# Nanobody mutants against an Actinotignum helix-turn-helix transcriptional regulator

Target: MDLLPEVTQRSYEQARRNRLFLEALGTMRESKGISQDLVAQRLGVTPEWVSELESGVINPTLQRLHSYAVDIGVAIEYNVRDLDVE

Starting nanobody, numbered sequentially along the chain: QVQLQESGGGLVQAGGSLRLSCAASGRNIVVLRMGWFRQAPGKEREFVATITMSGGTTYYTDSVKGRFTISRDNAKNTVYLQMNSLKPDDTAVYYCAARVYNLNADSWDIDDTYWGQGTQVTVSS

Co-folded model of the target and the binder:
């Protein structure tokens, strides 16, 4: 099934927003003085996993994302927007 | 809103050095990247250097590599540009820029780029 151009654009925008969100989390972790090694140790993952998460290279489960956020002292709140409403 | 405060410009002899600073301030923001652009009279604004606030990854335009060093203090949302071996061709207004992530979850525009007012750098022969 071919996607409409506007659906393709919305998908690119959501991917861009996700990448920026993960980068912002990593920026907050660093500004708080929390190393990637410490986060990795506490979560039972590799430091590379943490680096790849923060750069948007990997796609974590929601459970792992939330555990990461709590470990660096960040609460994630979700908002849902109906893209068909102006 | 985000405000950028630049400092450190001035007049210097060729071969001299200057250090520019720029601090970003605002509520409920994360500064993702900061950098410097410059605009000489009659020319378009051109990229000089940028740094990611997390990890400190830097990029430079070719004409300044080896002479300019960008650095940051992530905790203070501040970036510095150490400008060594200055040449008359470096004469320009230097603008600080910041790419900022908005922590306000209600905003559809979650990020934006902010610009400083510019600081004059003049390199005399």
């Amino acid at each position: 099934m071919d996607l409409l151009p506007e659906v393709t654009q919305r998908s690119y925008e959501q991917a861009r927003r996700n990448r920026l969100f993960l980068e912002a989390l990593g920026t907050m972790r660093e500004s708080k003085g929390i190393s990637q090694d410490l986060v990795a140790q506490r979560l039972g993952v590799t430091p590379e996993w943490v680096s790849e998460l923060e750069s948007g290279v990997i796609n974590p489960t929601l459970q792992r994302l939330h555990s990461y956020a709590v470990d660096i002292g960040v609460a994630i709140e979700y908002n849902v927007r109906d893209l068909d409403v102006e | 809103q985000v405000q950028l405060q630049e400092s450190g410009g001035g007049l210097v002899q060729a071969g001299g050095s200057l250090r520019l600073s720029c601090a970003a301030s605002g509520r409920n923001i994360v500064v993702l990247r900061m950098g410097w652009f410059r605009q000489a009279p009659g020319k378009e604004r051109e990229f000089v250097a940028t740094i990611t606030m997390s990890g400190g990854t830097t990029y430079y335009t070719d004409s300044v590599k080896g002479r300019f060093t960008i650095s940051r203090d992530n905790a203070k949302n501040t970036v510095y540009l150490q400008m060594n071996s200055l040449k008359p061709d470096d004469t320009a207004v230097y603008y600080c820029a910041a790419r900022v992530y908005n922590l306000n979850a209600d905003s559809w525009d979650i990020d934006d780029t902010y610009w400083g007012q510019g600081t004059q750098v003049t390199v005399s022969s």

Every structure and binding outcome described here is a computer prediction rather than a measurement.

## The CDR loops along the target's helical face

G55R/L103N/S107G made predicted binding far weaker than in the starting design. The model could not place the mutant reliably, so its contacts were unknown. In CDR2, the G55 backbone had hydrogen-bonded to target E30, whereas L103 and S107 in CDR3 had made little or no contact. Glycine allows backbone angles that arginine disfavors, which may have mattered here.

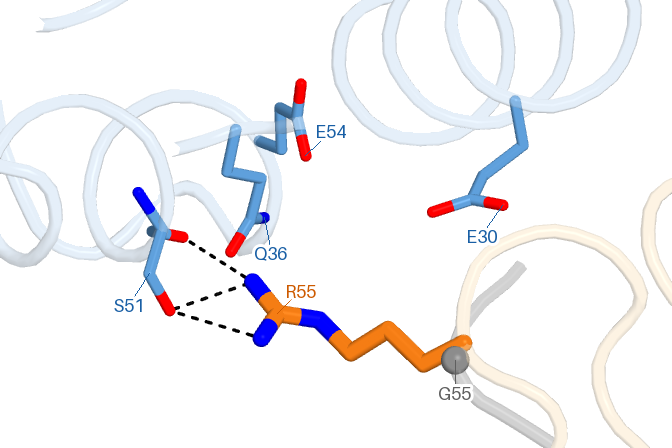
G55R near target E30, Q36, S51 and E54, with the old side chain gray, the new one orange and target residues blue. The close-ups each come from a single predicted structure, whose polar contacts are dashed; the text counts only contacts that most of the models share.

With L32P/G55D/Y101I, computed binding went down sharply, and no dependable complex emerged. L32 in CDR1 had rested against target E23 and A24, and Y101 in CDR3 against target L20, F21 and A24. Changing both probably disturbed this largely nonpolar patch, while the new aspartate risked repulsion from target E30.

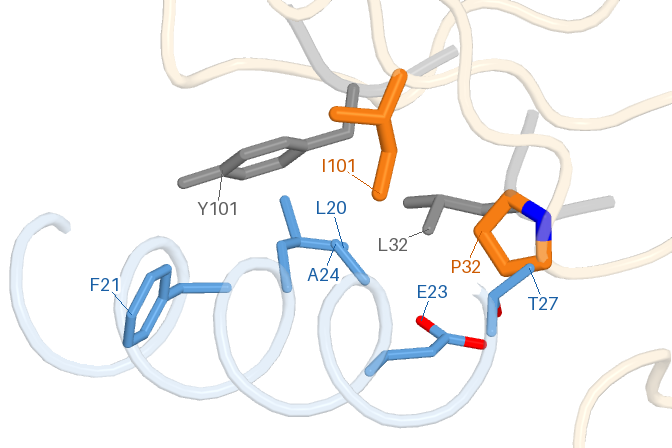
L32P and Y101I with target L20, F21, E23, A24 and T27.

The modelled interface deteriorated severely in Y101D/L103I/W108N, whose position on the target was uncertain. W108 in CDR3 had lain against target R17, R81 and L83, with a backbone hydrogen bond to R17. Small polar residues would be unlikely to cover the surfaces that the two aromatic rings had buried.

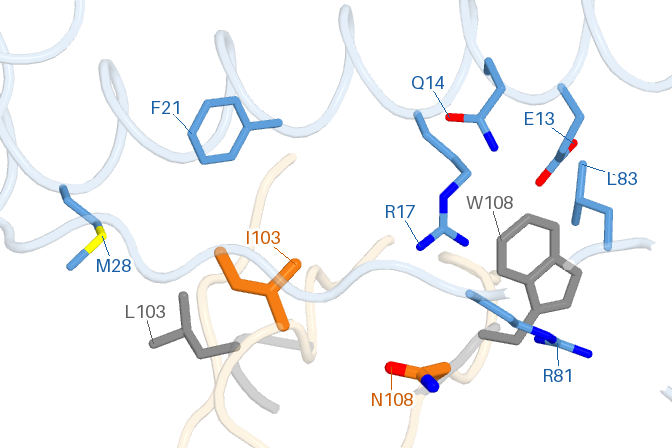
W108N and L103I, laid onto the earlier pose, with target Q14, R17, M28, R81 and L83.

V30I/S107V weakened predicted binding. In CDR1, I30 met the same target residues as the valine had (A24, T27 and M28), and binder position 107 still had no lasting contact. Binder S54 even gained a hydrogen bond to the backbone of target G26, so the contacts did not explain the decline.

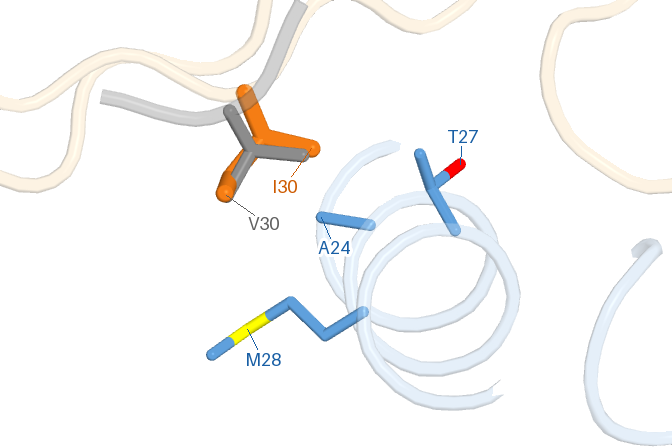
V30I with target A24, T27 and M28.

## CDR2 and the other contacts around target E23 to E30

Computed binding fell steeply for S54R/R99Q/I110W, which lacked a trustworthy pose. Binder S54 had touched target T27 and hydrogen-bonded to E30, and I110 in CDR3 had leaned on target R17. Much larger side chains may have crowded either site. Any benefit from removing the positive charge of binder R99, close to target R16, could not be seen.

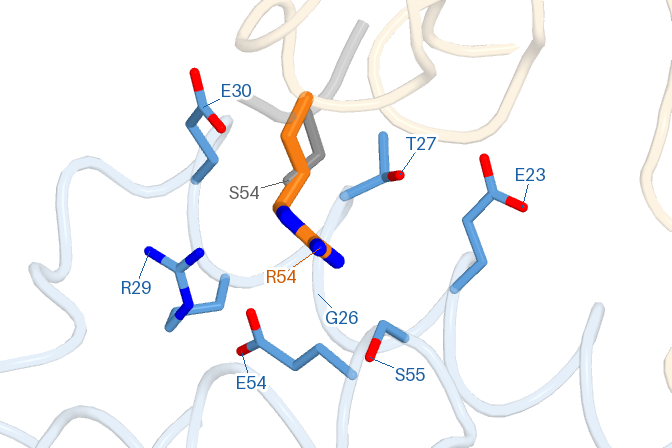
S54R, laid onto the earlier pose, with target G26, T27, E30 and E54.

In L32F/R33W/D109T, predicted binding was much weaker, and the model settled on no clear arrangement. Binder D109 had only grazed target R17, but R33 in CDR1 had formed a salt bridge with target E23. Tryptophan cannot supply that charge, and two adjacent rings may have been too bulky against the helix.

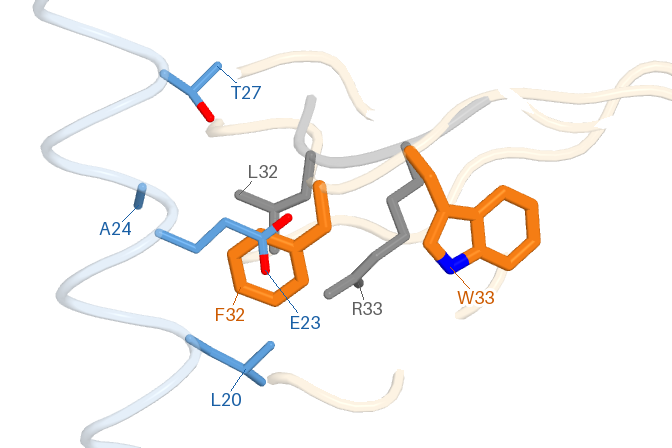
L32F and R33W, laid onto the earlier pose, with target L20, E23, A24 and T27.

S54R/Y101F caused the modelled interface to deteriorate greatly, again leaving the pose unresolved. Phenylalanine kept the ring that had covered target L20, F21 and A24, losing only the hydroxyl. Suspicion therefore fell more on the arginine, now present in two such mutants, although neither tested it alone.

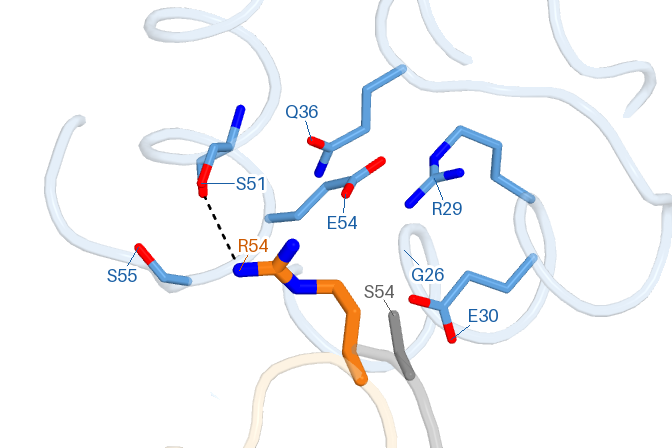
S54R with target G26, R29, E30 and E54.

For M53I/D106G/D111N, computed binding went down. I53 in CDR2 sat more firmly against target T27 than the methionine had, and binder position 106 remained out of contact. In CDR3, N111 lost both of the aspartate's interactions, a salt bridge with target R16 and packing against L20, and binder I110 left target R17. Binder L32 and R99 now reached target L20, and the S107 backbone bonded to target R17, but these gains apparently did not compensate.

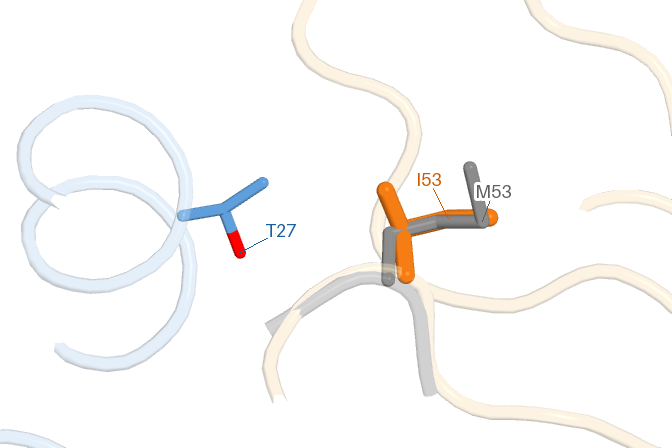
M53I with target T27.

For T52K/S54L, computed binding went up, and this mutant replaced the starting design as the best design so far. In CDR2, K52 reached target E23, where threonine had made no lasting contact; this was packing rather than a salt bridge, though the charges were complementary. L54 gave up the serine's hydrogen bond but spread over target G26, T27 and E30, while binder W108 lost its packing against target R17. Glycine leaves a shallow opening on a helix that leucine may fill well, but the two mutations were not tested separately. Both were carried forward.

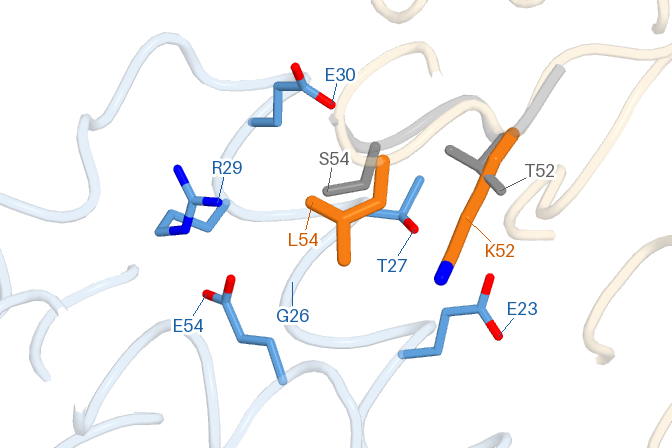
S54L and T52K with target E23, G26, T27 and E30.

## The patch around target L20, E23 and A24

Added to that design, L32A/Y101M left predicted binding far weaker, with no credible placement on the target. Alanine shortened the side chain that had met target E23 and A24, and methionine replaced the flat ring over target L20, F21 and A24. Both new residues were nonpolar, suggesting that this patch needed shape and size as well as hydrophobicity.

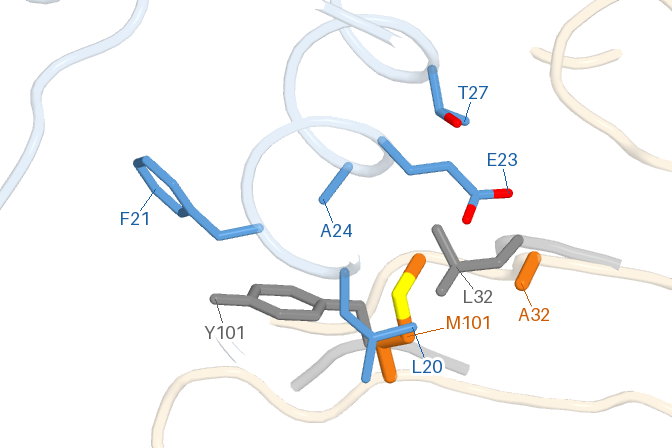
Y101M and L32A with target L20, F21, E23 and A24.

The modelled interface also deteriorated heavily with L32V/L54F/I110S. Binder V32 and F54 kept their predecessors' contacts, V32 adding target L20 and F54 adding target E23 and E54. However, S110 scarcely reached target R17, and binder D111 lost its salt bridge with target R16. Framework N74 lost both its hydrogen bond to the backbone of target T27 and its contact with S31. New packing, including some by binder R99 and W108, apparently could not offset these losses.

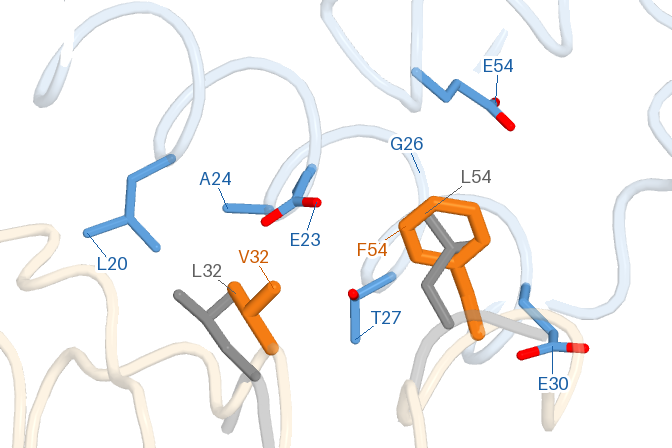
L54F and L32V with target L20, E23, A24, G26, T27, E30 and E54.

R33M/Y101R sent computed binding down by a wide margin, and the docking was unreliable. Methionine could not reproduce the salt bridge to target E23, while arginine brought a charge to the site facing target L20 and F21. Either mismatch could have been responsible.

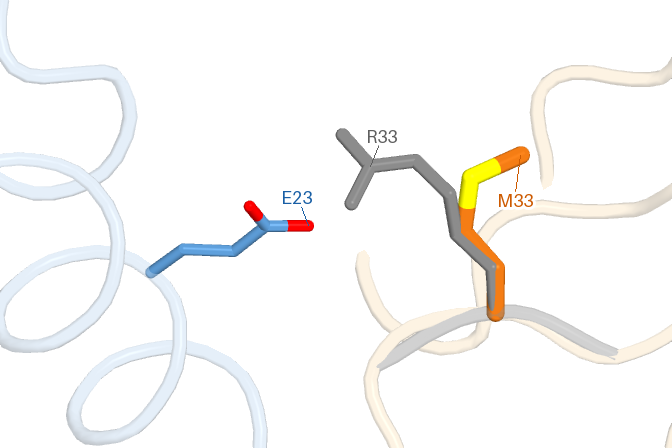
R33M, laid onto the earlier pose, with target E23.

Predicted binding was weaker for R33Y/D111Y than for the best design so far. Binder Y33 only brushed target E23, and Y111 kept the contact with target L20 but lacked the charge pairing with R16. Binder R99 was no longer close to target R16, yet that relief probably counted for less than the two missing salt bridges.

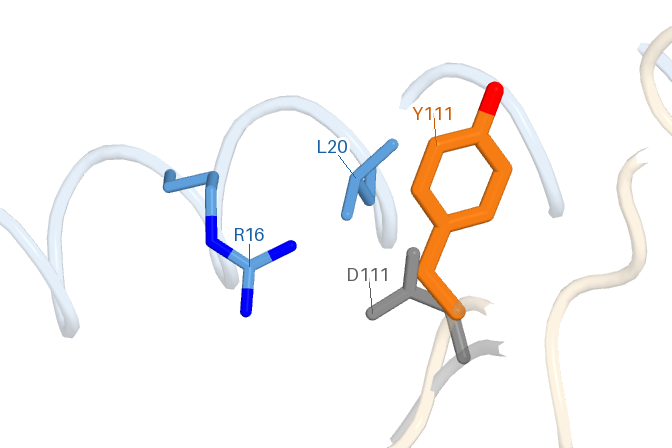
D111Y with target R16 and L20.

## The flanks near target E30 and R16

L54N/Y101M produced a large drop in computed binding. Binder N54 kept contact with target G26 and T27, trading the packing on E30 for hydrogen bonds to R29 and E54. Binder M101 still met target L20, F21 and A24, and W108 gained target E13 and Q14. The contacts offered no obvious explanation, though exposed hydrogen bonds compete with water and methionine may have fitted less snugly than a ring.

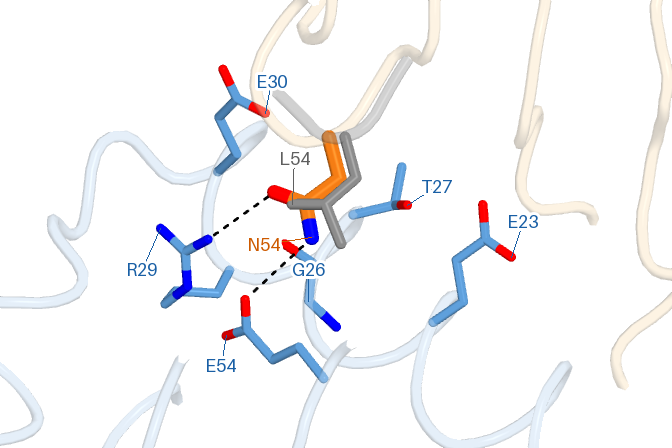
L54N with target G26, T27, R29, E30 and E54.

With R33Y/L54Y, the modelled interface deteriorated. Binder Y33 had no lasting contact in place of the salt bridge to target E23. Binder Y54 kept target G26 and E30 and hydrogen-bonded to E54, but left T27. Binder W108 regained its packing on target R17, while N74 lost its bond to the target T27 backbone. That bond had also vanished with phenylalanine at binder position 54, hinting that a ring there shifted the neighboring framework.

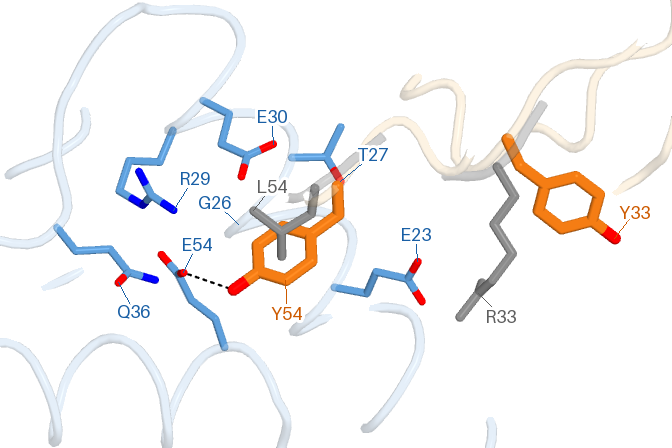
L54Y and R33Y with target E23, G26, T27, E30 and E54.

Predicted binding became much weaker in V31F/A105Y/D111N, for which no convincing complex was obtained. V31 in CDR1 and A105 in CDR3 had only skimmed target T27 and N79, respectively. Large rings at these margins may have clashed or reshaped the loops, and asparagine again removed the charge that paired with target R16.

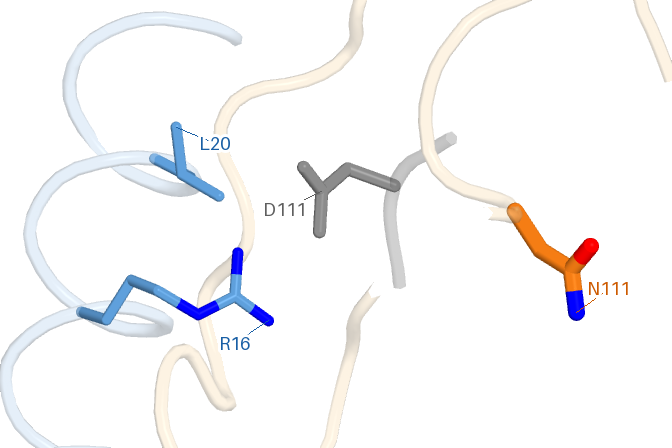
D111N, laid onto the earlier pose, with target R16 and L20.

Predicted binding became stronger in N28G/R99H/A105P, and all three mutations were retained. Neither G28 in CDR1 nor P105 in CDR3 made a lasting contact, so any effect of theirs probably came through loop shape. Binder H99 lightly touched target L20 and, being mostly neutral, plausibly relieved the arginine's repulsion from target R16. Binder W108 also packed against target R17 again. The gain could not be assigned to one mutation.

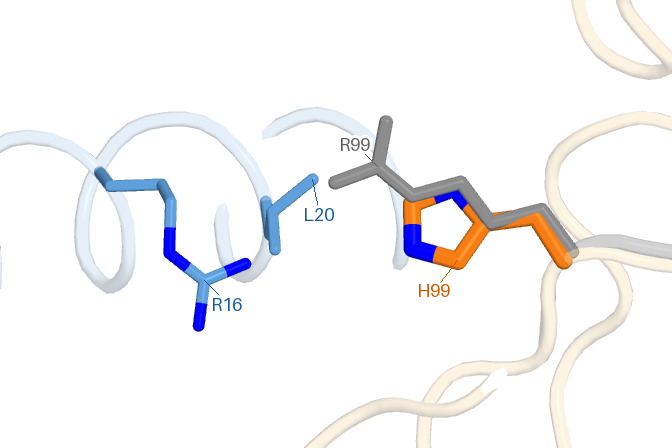
R99H with target R16 and L20.

## The interface as a whole

The best design overall carried N28G/T52K/S54L/R99H/A105P. Its predicted binding was far stronger than the starting design's, and its interface was modelled with confidence.

Final nanobody: QVQLQESGGGLVQAGGSLRLSCAASGRGIVVLRMGWFRQAPGKEREFVATIKMLGGTTYYTDSVKGRFTISRDNAKNTVYLQMNSLKPDDTAVYYCAAHVYNLNPDSWDIDDTYWGQGTQVTVSS

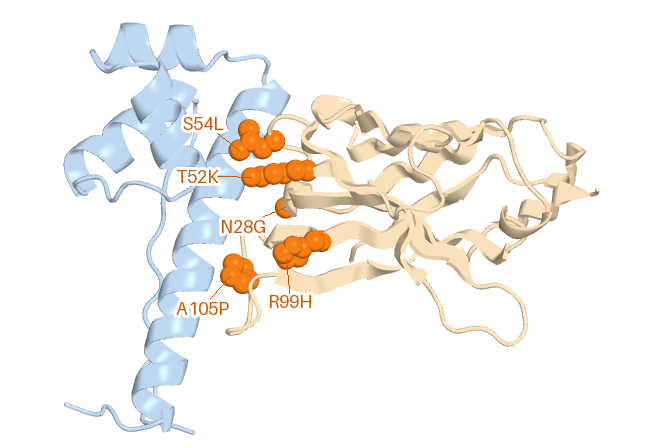
The final complex, with the target pale blue, the binder pale orange and side chains that differ from the start as orange spheres.

The predictions favored a close nonpolar fit along the target helix. Binder V30, L32, Y101 and L103 covered the stretch from target L20 to M28, while W108 and I110 met target R17, with the tryptophan extending to R81 and L83. Every mutant that altered binder L32 or Y101 had much weaker predicted binding, although each also carried other mutations.

Around this core, the predictions favored complementary charges: binder R33 opposite target E23, D111 opposite target R16, and framework R72 opposite target E30. Backbone hydrogen bonds, from binder G55 to target E30 and from binder N74 to the main chain of target T27, also persisted. The two improving combinations supplied a medium-sized aliphatic residue at binder position 54 with a lysine at 52, and a mostly neutral residue at 99 with glycine at 28 and proline at 105.

On this evidence, the changes to avoid were removing the salt bridges, replacing the CDR3 aromatics, and putting arginine, asparagine or a ring at binder position 54. Extra contacts elsewhere did not rescue predicted binding when the established ones were lost.